# Antibody recognition of a basic surface on an XRE family regulator

A surface rich in lysine and arginine, with nonpolar side chains exposed close by, poses a mixed chemical problem. A binder must compensate the charges it takes out of water while also fitting the hydrophobic surface beside them. Here an antibody Fv faced such a site, largely helical, on an XRE family transcriptional regulator from Enterobacteriaceae.

Target sequence: MQLNDFLKAGGPKIRKALEQHLGISKSYLSQLATGRAAISPSRCIVIETFTDGKVSRSDMRPSDWAEIWPDYKPKNNTTVQEETD

Starting Fv: VH: EVQLVESGGGLVQPGGSLRLSCAASGFTKTFPLMNWVRQAPGKGLEWVGEILKLSRIITTHYAESVKGRFTISRDDSKNSLYLQMNSLKTEDTAVYYCARYLFGVSDDYPDPYWGDPWGQGTTVTVSS VL: DIVMTQTPLSLSVTPGQPASISCKSSQSLLDYDGIDYLNWVLQKPGQSPQRLIYEASIRDSGVPDRFSGSGSGTDFTLKISRVEAEDVGVYYCMQDLDDSTFGQGTKLEIK

Predicted starting complex, target first:
């Protein structure tokens, strides 16, 4: 699921827990969730773990997840497999 | 039917310790966010603290009046929530309730809008 | 901590008449998602507390239509359109925006 949808469903206590876990402000988390700021590859892993996989790295970086994590396979999503020579 | 049952209350002297338990029954899944709330005799409700567990990440928050003295923990294999109370004071005398915080969740988590199961409470008396 | 102030602290109502309870918070409970994180909780005599209303205005499952919540930001109201005997107890507003806090409670009695 998308990060913004997860945070809306979780409410302010879940959001506060993630803010503290990432060491970031409420405003900055909102920017990450809405796409106004990019989510770094390392934060993608932290957020995926925090949400128990509900928000995946492929959800957070849909355009380049396969390049960043070539061994990763998205669960129950469209699988993008790059063919290599 | 989901039920929450608190236990472990009793009479203790100031400076003593007690461990309260909250057992959940009627379901097989754990709740991400659980709370302790207390009510002193003849007084209103006071939030004591919370424990949030998502995946392997556990966070706790406490009311200022209990911070450093109380510790919330959980054992998901027993569907149980615990409140360890140390350095007890007479002002900690209350009925203690466990309660779940409800929010929107997927099928992997408990019903998010079920607001009914507060436990019956367990009584703690701190007296000389 | 966010301070929650209820008025009145006691209310005596003839059966079938309306009741209204006010709750004010020391800071806005409206978060950026457009939701007010305000709950109403009832504790009936000799019973454990139960939540009636969440998100300022949404009734929990099984709560009768005569209960309604309204308001936003810092000012909230619980209304009972026709008070019944089973409505007696203490009503608390409670915020979930930050570490939870409760109002002082409003005791509802039947005249």
């Amino acid at each position: 699921m998308q990060l913004n949808d997860f945070l809306k469903a979780g409410g302010p206590k879940i959001r506060k827990a993630l803010e503290q876990h990432l060491g970031i402000s409420k405003s900055y988390l909102s920017q990450l969730a809405t796409g106004r700021a990019a989510i770094s590859p390392s934060r993608c892993i932290v957020i995926e773990t925090f949400t128990d996989g509900k928000v995946s790295r492929s959800d957070m970086r849909p355009s380049d997840w396969a390049e960043i994590w070539p061994d990763y396979k998205p669960k129950n999503n469209t699988t993008v497999q790059e063919e290599t020579d | 039917e989901v039920q929450l049952v608190e236990s472990g209350g009793g009479l203790v002297q100031p400076g003593g310790s007690l461990r309260l338990s909250c057992a959940a029954s009627g379901f097989t899944k754990t709740f991400p966010l659980m709370n302790w709330v207390r009510q002193a005799p003849g007084k209103g409700l006071e939030w004591v603290g919370e424990i949030l567990k998502l995946s392997r990440i556990i966070t706790t928050h406490y009311a200022e009046s209990v911070k450093g003295r109380f510790t919330i923990s959980r054992d998901d294999s027993k569907n149980s929530l615990y409140l360890q109370m140390n350095s007890l004071k007479t002002e900690d005398t209350a009925v203690y309730y466990c309660a779940r915080y409800l929010f929107g969740v997927s099928d992997d988590y408990p019903d998010p809008y079920w607001g009914d199961p507060w436990g019956q409470g367990t009584t703690v008396t701190v007296s000389s | 901590d966010i301070v929650m102030t209820q008025t009145p602290l006691s209310l005596s109502v003839t059966p079938g008449q309306p009741a209204s309870i006010s709750c004010k918070s020391s800071q806005s409970l409206l978060d950026y998602d457009g939701i007010d994180y305000l709950n109403w909780v009832l504790q009936k005599p000799g019973q454990s507390p139960q939540r009636l209303i969440y998100e300022a205005s949404i009734r929990d499952s099984g709560v009768p239509d005569r209960f309604s919540g309204s308001g936003s930001g810092t000012d909230f109201t619980l209304k009972i359109s026709r008070v019944e005997a089973e409505d007696v107890g203490v009503y608390y507003c409670m915020q979930d925006l930050d570490d939870s806090t409760f109002g002082q409670g409003t005791k509802l009695e039947i005249k």

All structures and effects on binding were computed, and none was tested by experiment. Numbering is sequential along each chain and follows no antibody scheme. Binder residues carry VH or VL, and residues without a chain label belong to the target. Each design was built on and compared with the reference, meaning the best design up to that point.

## CDR-H2 and CDR-L1

The first design combined VH Leu54→Asp, VH Ser106→Lys and VL Tyr37→Asn, and was predicted to hold the target far more weakly. In the starting Fv, VH Leu54 lay against Phe6 and Phe50, VH Ser106 grazed Lys54, and VL Tyr37 covered Pro12 while hydrogen bonding to Arg15. The variant could not be placed reliably, so its contacts were unknown. A carboxylate beside aromatic rings, a lysine near another lysine and the loss of the tyrosine ring were all plausible costs.

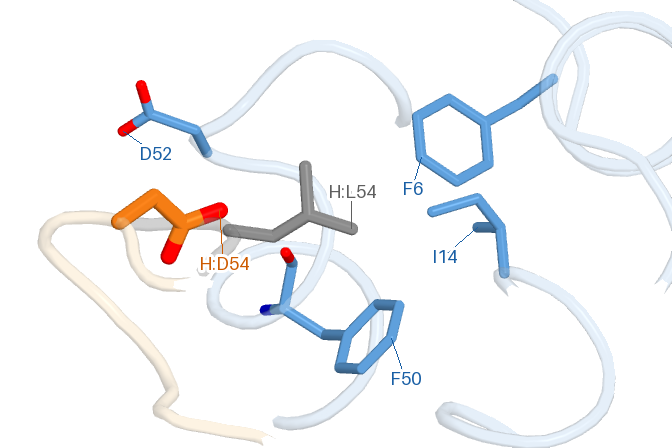
VH Leu54→Asp, laid onto the earlier design's pose, with the old side chain gray, the new one orange, and target Phe6, Ile14, Phe50 and Asp52 blue. Dashes in these pictures mark polar contacts in a single prediction; the text goes by what most predictions agree on, which may be fewer bonds.

VH Ser55→Asn with VL Tyr32→Glu rendered the modelled binder less sticky toward the target. VH Ser55 had hydrogen bonded to Asp52 and the backbone of Thr49, while VL Tyr32 had rested against Arg15, Lys26 and Ser30. No dependable pose emerged, so the contacts could not explain the decline. The starting Fv remained the reference.

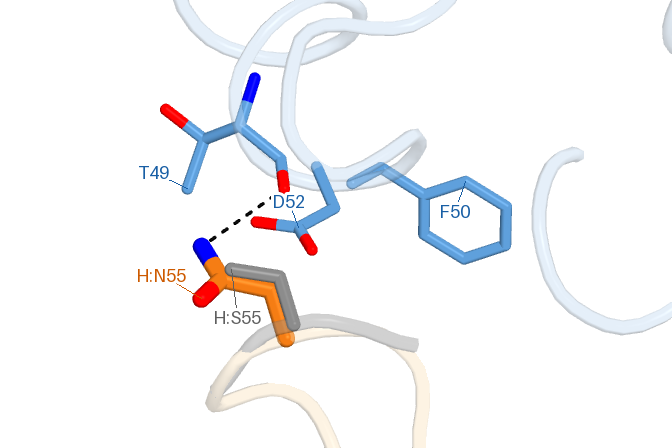
VH Ser55→Asn beside target Thr49, Phe50 and Asp52.

For VL Tyr32→Glu with VL Asp33→Phe, the predicted consequence for complex formation was a gain. VL Glu32 replaced aromatic packing with salt bridges to Arg15 and Lys26. VL Phe33 gave up the aspartate's bridge to Arg15 and instead lay across Asn4, Leu7, Lys8 and Arg15. In effect, the acid and the ring changed places, which probably preserved charge pairing while burying more nonpolar surface. Elsewhere, VL Asp31 lost its bridge to Lys26, VL Asp99 its bridge to Lys16, and VH Ser55 its packing against Asp52. This design became the reference.

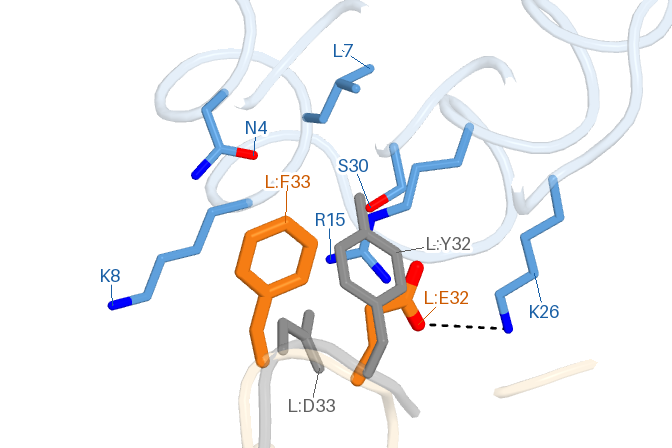
VL Asp33→Phe and VL Tyr32→Glu with target Asn4, Leu7, Lys8, Arg15, Lys26 and Ser30.

## CDR-H3 and CDR-L3 around target Gly10 to Ile14

With VH Ser55→Asn, VH Phe103→Thr and VL Ser100→Asp, the target was expected to be held more tightly. VL Asp100 formed a salt bridge to Lys13, which the serine had only brushed in the reference. VH Thr103 met Gly10 and Ile14 as the phenylalanine had, but with less bulk. VH Asn55 kept the hydrogen bond to the Thr49 backbone and shifted its packing from Phe50 to Asp52. VL Asp99 regained its bridge to Lys16, while VL Asp98 lost a backbone hydrogen bond to Lys13. The new charge pair at Lys13 was a likely contributor, though no substitution was isolated. All three were carried forward.

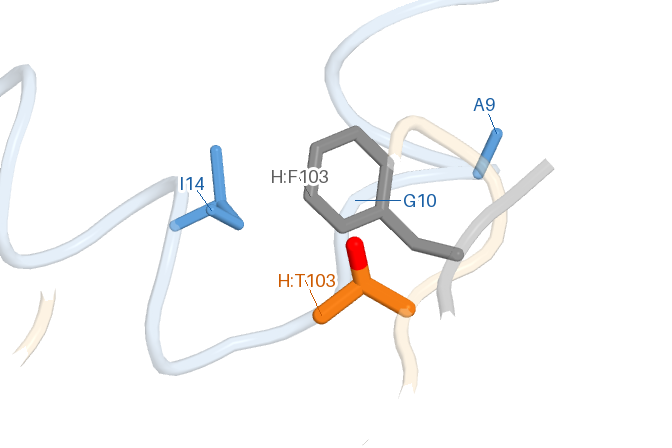
VH Phe103→Thr beside target Ala9, Gly10 and Ile14.

VH Leu54→Val, VH Thr103→Phe and VL Leu97→Tyr together lowered the binder's predicted stickiness. VH Val54 still reached Phe50, and VH Phe103 still met Gly10 and Ile14, but VL Tyr97 only skimmed Pro12 and Lys26, where the leucine had sat against Pro12. VH Gly104 lost its backbone hydrogen bond with Ala9, and VH Val105 lost contact with Gly10. New contacts from VL Tyr37 to Gly11 and from VL Asp98 to Lys13 apparently did not compensate. The larger rings may have disturbed how the loops sat, and the reference stood.

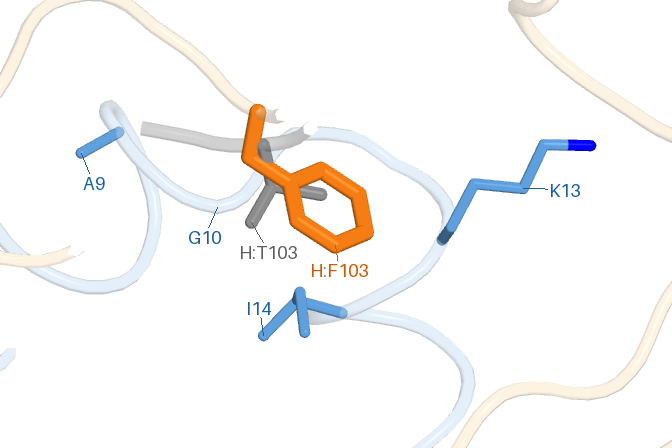
VH Thr103→Phe with target Ala9, Gly10, Lys13 and Ile14.

## CDR-L1 at target Arg15

The computed consequence of VL Asp31→Arg with VL Glu32→Ala was a large loss in complex formation. Both acids had formed salt bridges to Arg15, and neither replacement kept a stable contact with the target. The effect spread, as VL Phe33 and VL Tyr37 lost their interactions with Arg15 and VL Leu97 left Pro12. Removing the negative charges and adding a positive one probably unsettled this whole region. Neither substitution was kept.

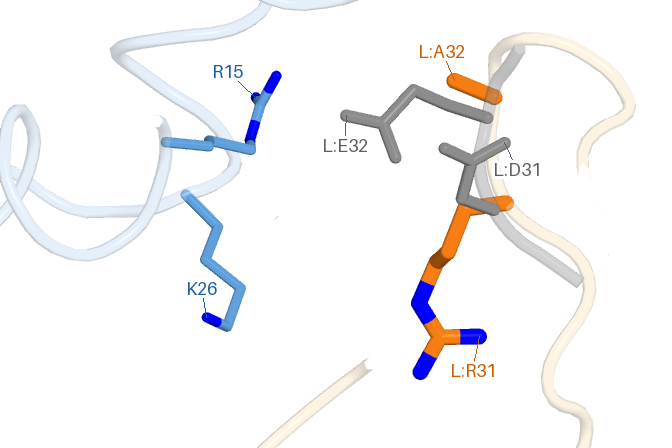
VL Glu32→Ala and VL Asp31→Arg near target Arg15 and Lys26.

## Along target Ala9 to His21

Had VH Ile57→Leu and VL Asp98→Tyr been adopted, the target would have been held about equally tightly, by prediction. VH Leu57 retained His21 and Phe50 and added Ala17. VL Tyr98 exchanged the salt bridge to Lys16 for a backbone hydrogen bond to Lys13, and VH His61 and VL Asp99 also let go of Lys16. Either Lys16 contributed little or the new contacts offset its release. The reference was unchanged.

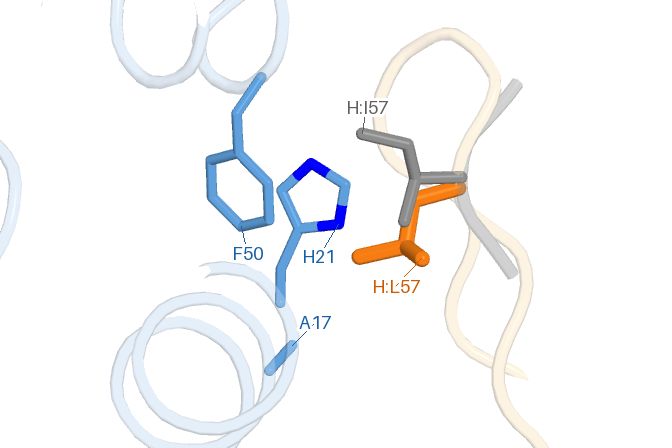
VH Ile57→Leu beside target Ala17, His21 and Phe50.

VH Tyr101→Glu with VH Gly104→Lys made the modelled binder stickier. The tyrosine had made no lasting contact, whereas VH Glu101 formed a salt bridge to Lys13, alongside VH Glu50 and VL Asp100. VH Lys104 preserved the backbone-to-backbone hydrogen bond with Ala9 and also leaned against that residue. VH Thr103 now hydrogen bonded to the Gly10 backbone in place of its packing there, while VH His61 and VL Asp99 lost Lys16. Fuller charge pairing at Lys13 and a closer fit of CDR-H3 could each have helped. Both substitutions entered the reference.

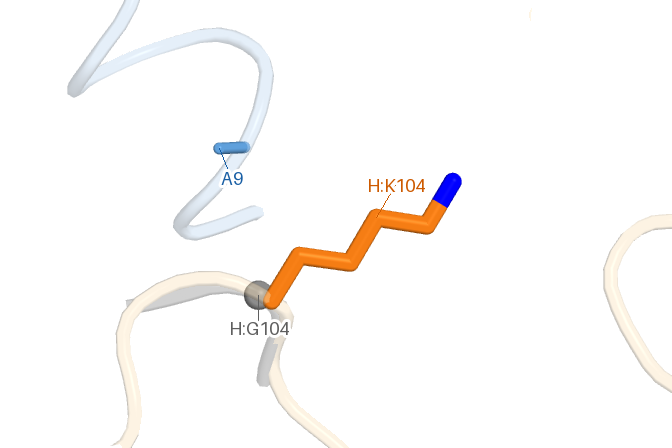
VH Gly104→Lys beside target Ala9.

## Target Phe50 and its surroundings

VH Leu54→Asp with VL Ile35→Val brought a predicted loss in complex formation. VH Leu54 had touched Ile14 and Phe50, but the aspartate reached only Phe50, and the shorter VL Val35 lost the isoleucine's contact with Lys8. VH Phe31 gained contact with Ile14 and Phe50, while VH Asn55 left Asp52 and VL Asp98 lost its bridge to Lys16. Stripping water from a carboxylate at a nonpolar patch was a likely cost, though it could not be separated from the VL change. The design was dropped.

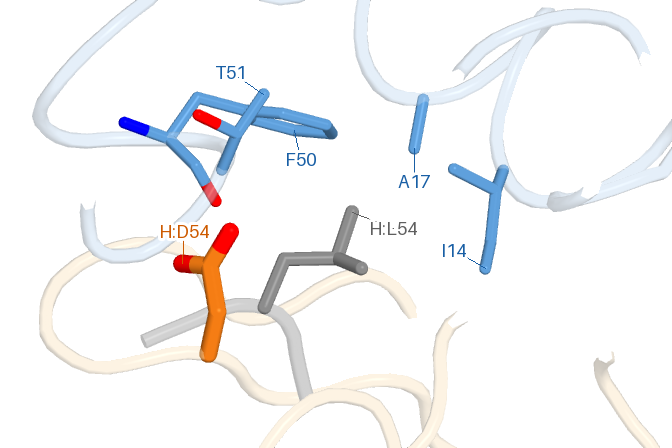
VH Leu54→Asp with target Ile14, Ala17, Phe50 and Thr51.

With VH Thr30→Lys and VH Thr59→Val, the expected grip on the target was about the same. VH position 30 made no persistent contact with either side chain, and VH position 59 only grazed Ala17 before and after. Both seemed too peripheral for these changes to matter, and the reference stayed.

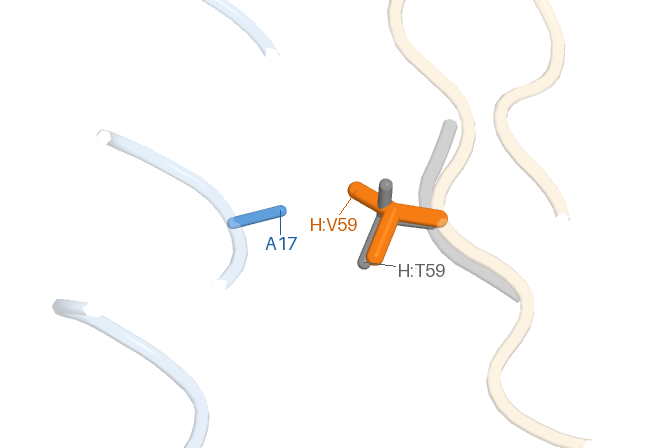
VH Thr59→Val near target Ala17.

VH Leu33→Ala, VH Ile57→Val and VH Thr103→Phe left the binder less sticky in the prediction. VH Ala33 lost the leucine's packing against Lys13, while VH Val57 kept His21 and Phe50. VH Phe103 touched Lys13 and Ile14 but lacked the threonine's hydrogen bond to Gly10, and the backbone bond between VH Lys104 and Ala9 disappeared. Added contacts with Ala17 and Lys16 apparently did not make up the difference. The Ala9 bond had also vanished in the earlier design that restored this phenylalanine, suggesting that the ring displaced the neighbouring backbone. None of these substitutions was retained.

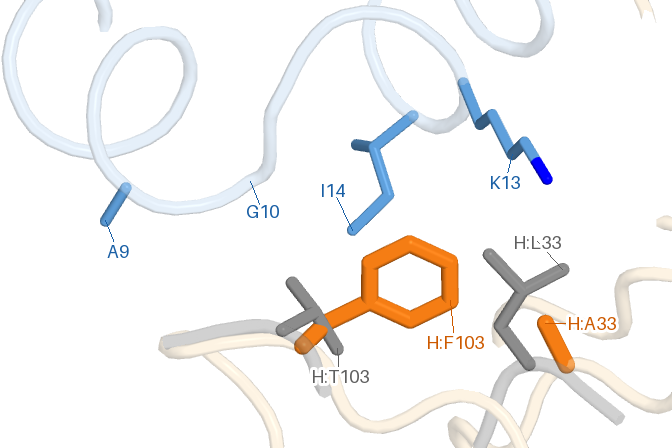
VH Thr103→Phe and VH Leu33→Ala with target Ala9, Gly10, Lys13 and Ile14.

## CDR-L3 and CDR-H2

VL Asp96→Asn with VL Asp99→Glu made essentially no difference to computed complex formation. VL position 96 remained in glancing contact with Pro12 and Lys13, and VL Glu99 lost the aspartate's faint contact with Lys13. VL Tyr37 also lost its hydrogen bond to Arg15. Neither aspartate formed a salt bridge in the reference, which may explain the tolerance. The pair was not carried forward.

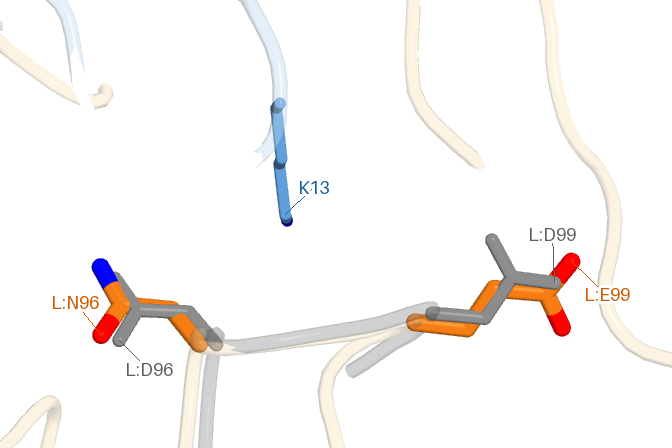
VL Asp96→Asn and VL Asp99→Glu near target Lys13.

A design with VH Leu54→Val and VL Asp96→Ser was predicted to hold the target about as tightly as the reference, and did not replace it. VH Val54 kept Phe50 but no longer reached Ile14, and VL Ser96 skimmed Pro12 and Lys13 as the aspartate had. The hydrogen bond from VH Thr103 to Gly10 also went, so it did not appear essential. A smaller nonpolar residue seemed adequate at VH position 54 in this setting.

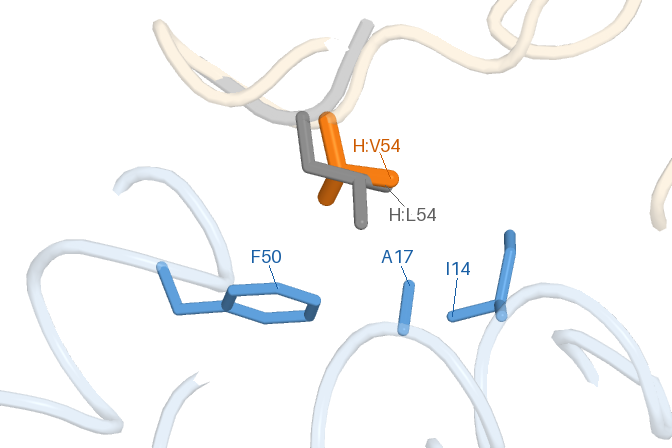
VH Leu54→Val beside target Ile14, Ala17 and Phe50.

VH Thr30→Asn, VH Ile57→Val and VL Asp100→Asn left the modelled binder about as sticky as before. VH Asn30 stayed clear of the target, VH Val57 kept His21 and Phe50, and VL Asn100 replaced the salt bridge to Lys13 with a hydrogen bond. VH Leu52 gained Ala17 as VH Asn55 lost its packing against Asp52. A neutral partner for Lys13 may have sufficed because VH Glu50 and VH Glu101 still supplied charge. The reference was kept.

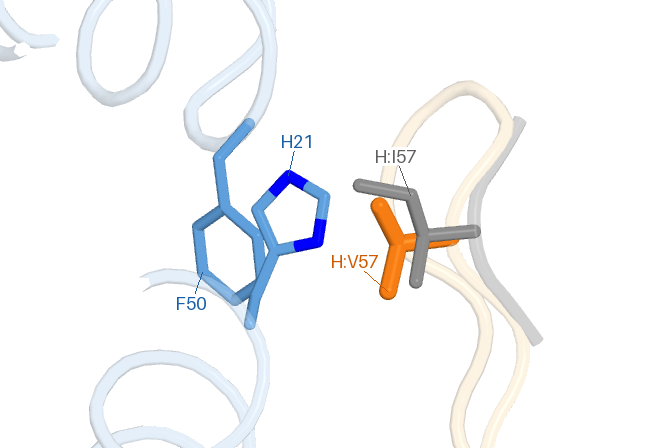
VH Ile57→Val beside target His21 and Phe50.

For VH Leu52→Asp with VH Leu54→Asp, the predicted consequence was a large loss in complex formation. Both leucines had covered Ile14, with VH Leu54 also on Phe50, and the variant yielded no trustworthy pose. Neighbouring carboxylates probably removed hydrophobic burial while repelling each other. The design was set aside.

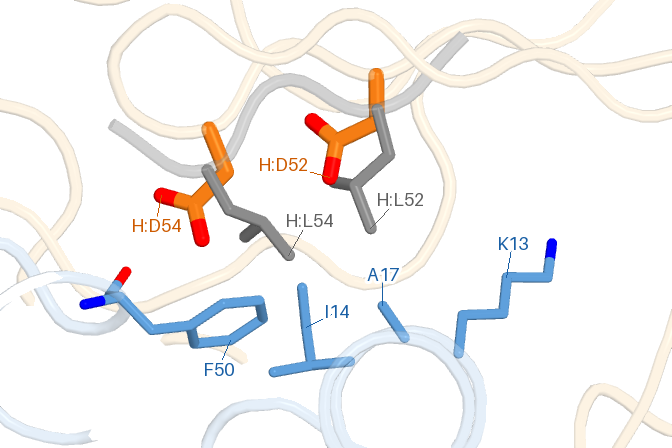
VH Leu54→Asp and VH Leu52→Asp with target Lys13, Ile14, Ala17 and Phe50.

## The whole interface

The best design carried VH Ser55→Asn, VH Tyr101→Glu, VH Phe103→Thr, VH Gly104→Lys, VL Tyr32→Glu, VL Asp33→Phe and VL Ser100→Asp. It was predicted to bind far better than the starting Fv, and its interface was modelled with confidence.

Final Fv: VH: EVQLVESGGGLVQPGGSLRLSCAASGFTKTFPLMNWVRQAPGKGLEWVGEILKLNRIITTHYAESVKGRFTISRDDSKNSLYLQMNSLKTEDTAVYYCARELTKVSDDYPDPYWGDPWGQGTTVTVSS VL: DIVMTQTPLSLSVTPGQPASISCKSSQSLLDEFGIDYLNWVLQKPGQSPQRLIYEASIRDSGVPDRFSGSGSGTDFTLKISRVEAEDVGVYYCMQDLDDDTFGQGTKLEIK

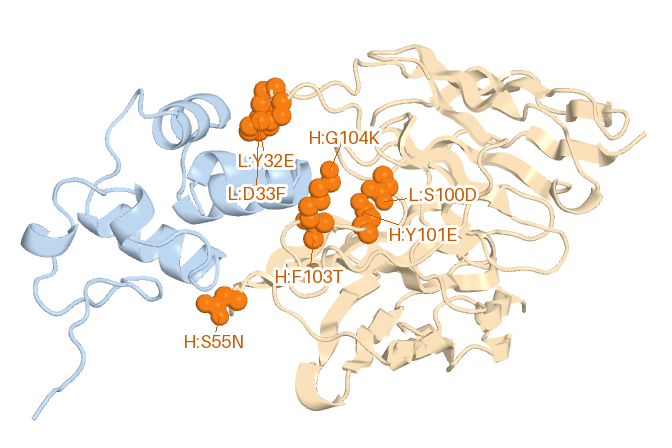
The final complex, with the target pale blue, the binder pale orange and the side chains that differ from the start as orange spheres.

The predictions favored acids aimed at particular basic residues: VH Glu50, VH Glu101 and VL Asp100 at Lys13, and VL Asp31 and VL Glu32 at Arg15, with VL Glu32 also reaching Lys26. Asparagine was tolerated at VL position 100, and pairing with Lys16 appeared more dispensable.

Around those charges, they favored nonpolar cover. Aliphatic residues at VH positions 52, 54 and 57 covered Ile14, His21 and Phe50, and VH Leu33 lay against Lys13. VL Phe33 met Leu7 and Lys8, VL Ile35 also touched Lys8, and VL Tyr37 and VL Leu97 rested on Pro12. In CDR-H3, a small polar residue at VH position 103 went with an intact backbone bond from VH position 104 to Ala9.

Because substitutions always came in groups, these preferences remained inferences. On that basis, the predictions argued against aspartate at VH positions 52 and 54, against removing or reversing the charge facing Arg15, and against restoring phenylalanine at VH position 103. More tentatively, they disfavored shortening VH Leu33, VL Ile35 or VL Tyr37 and enlarging VL Leu97.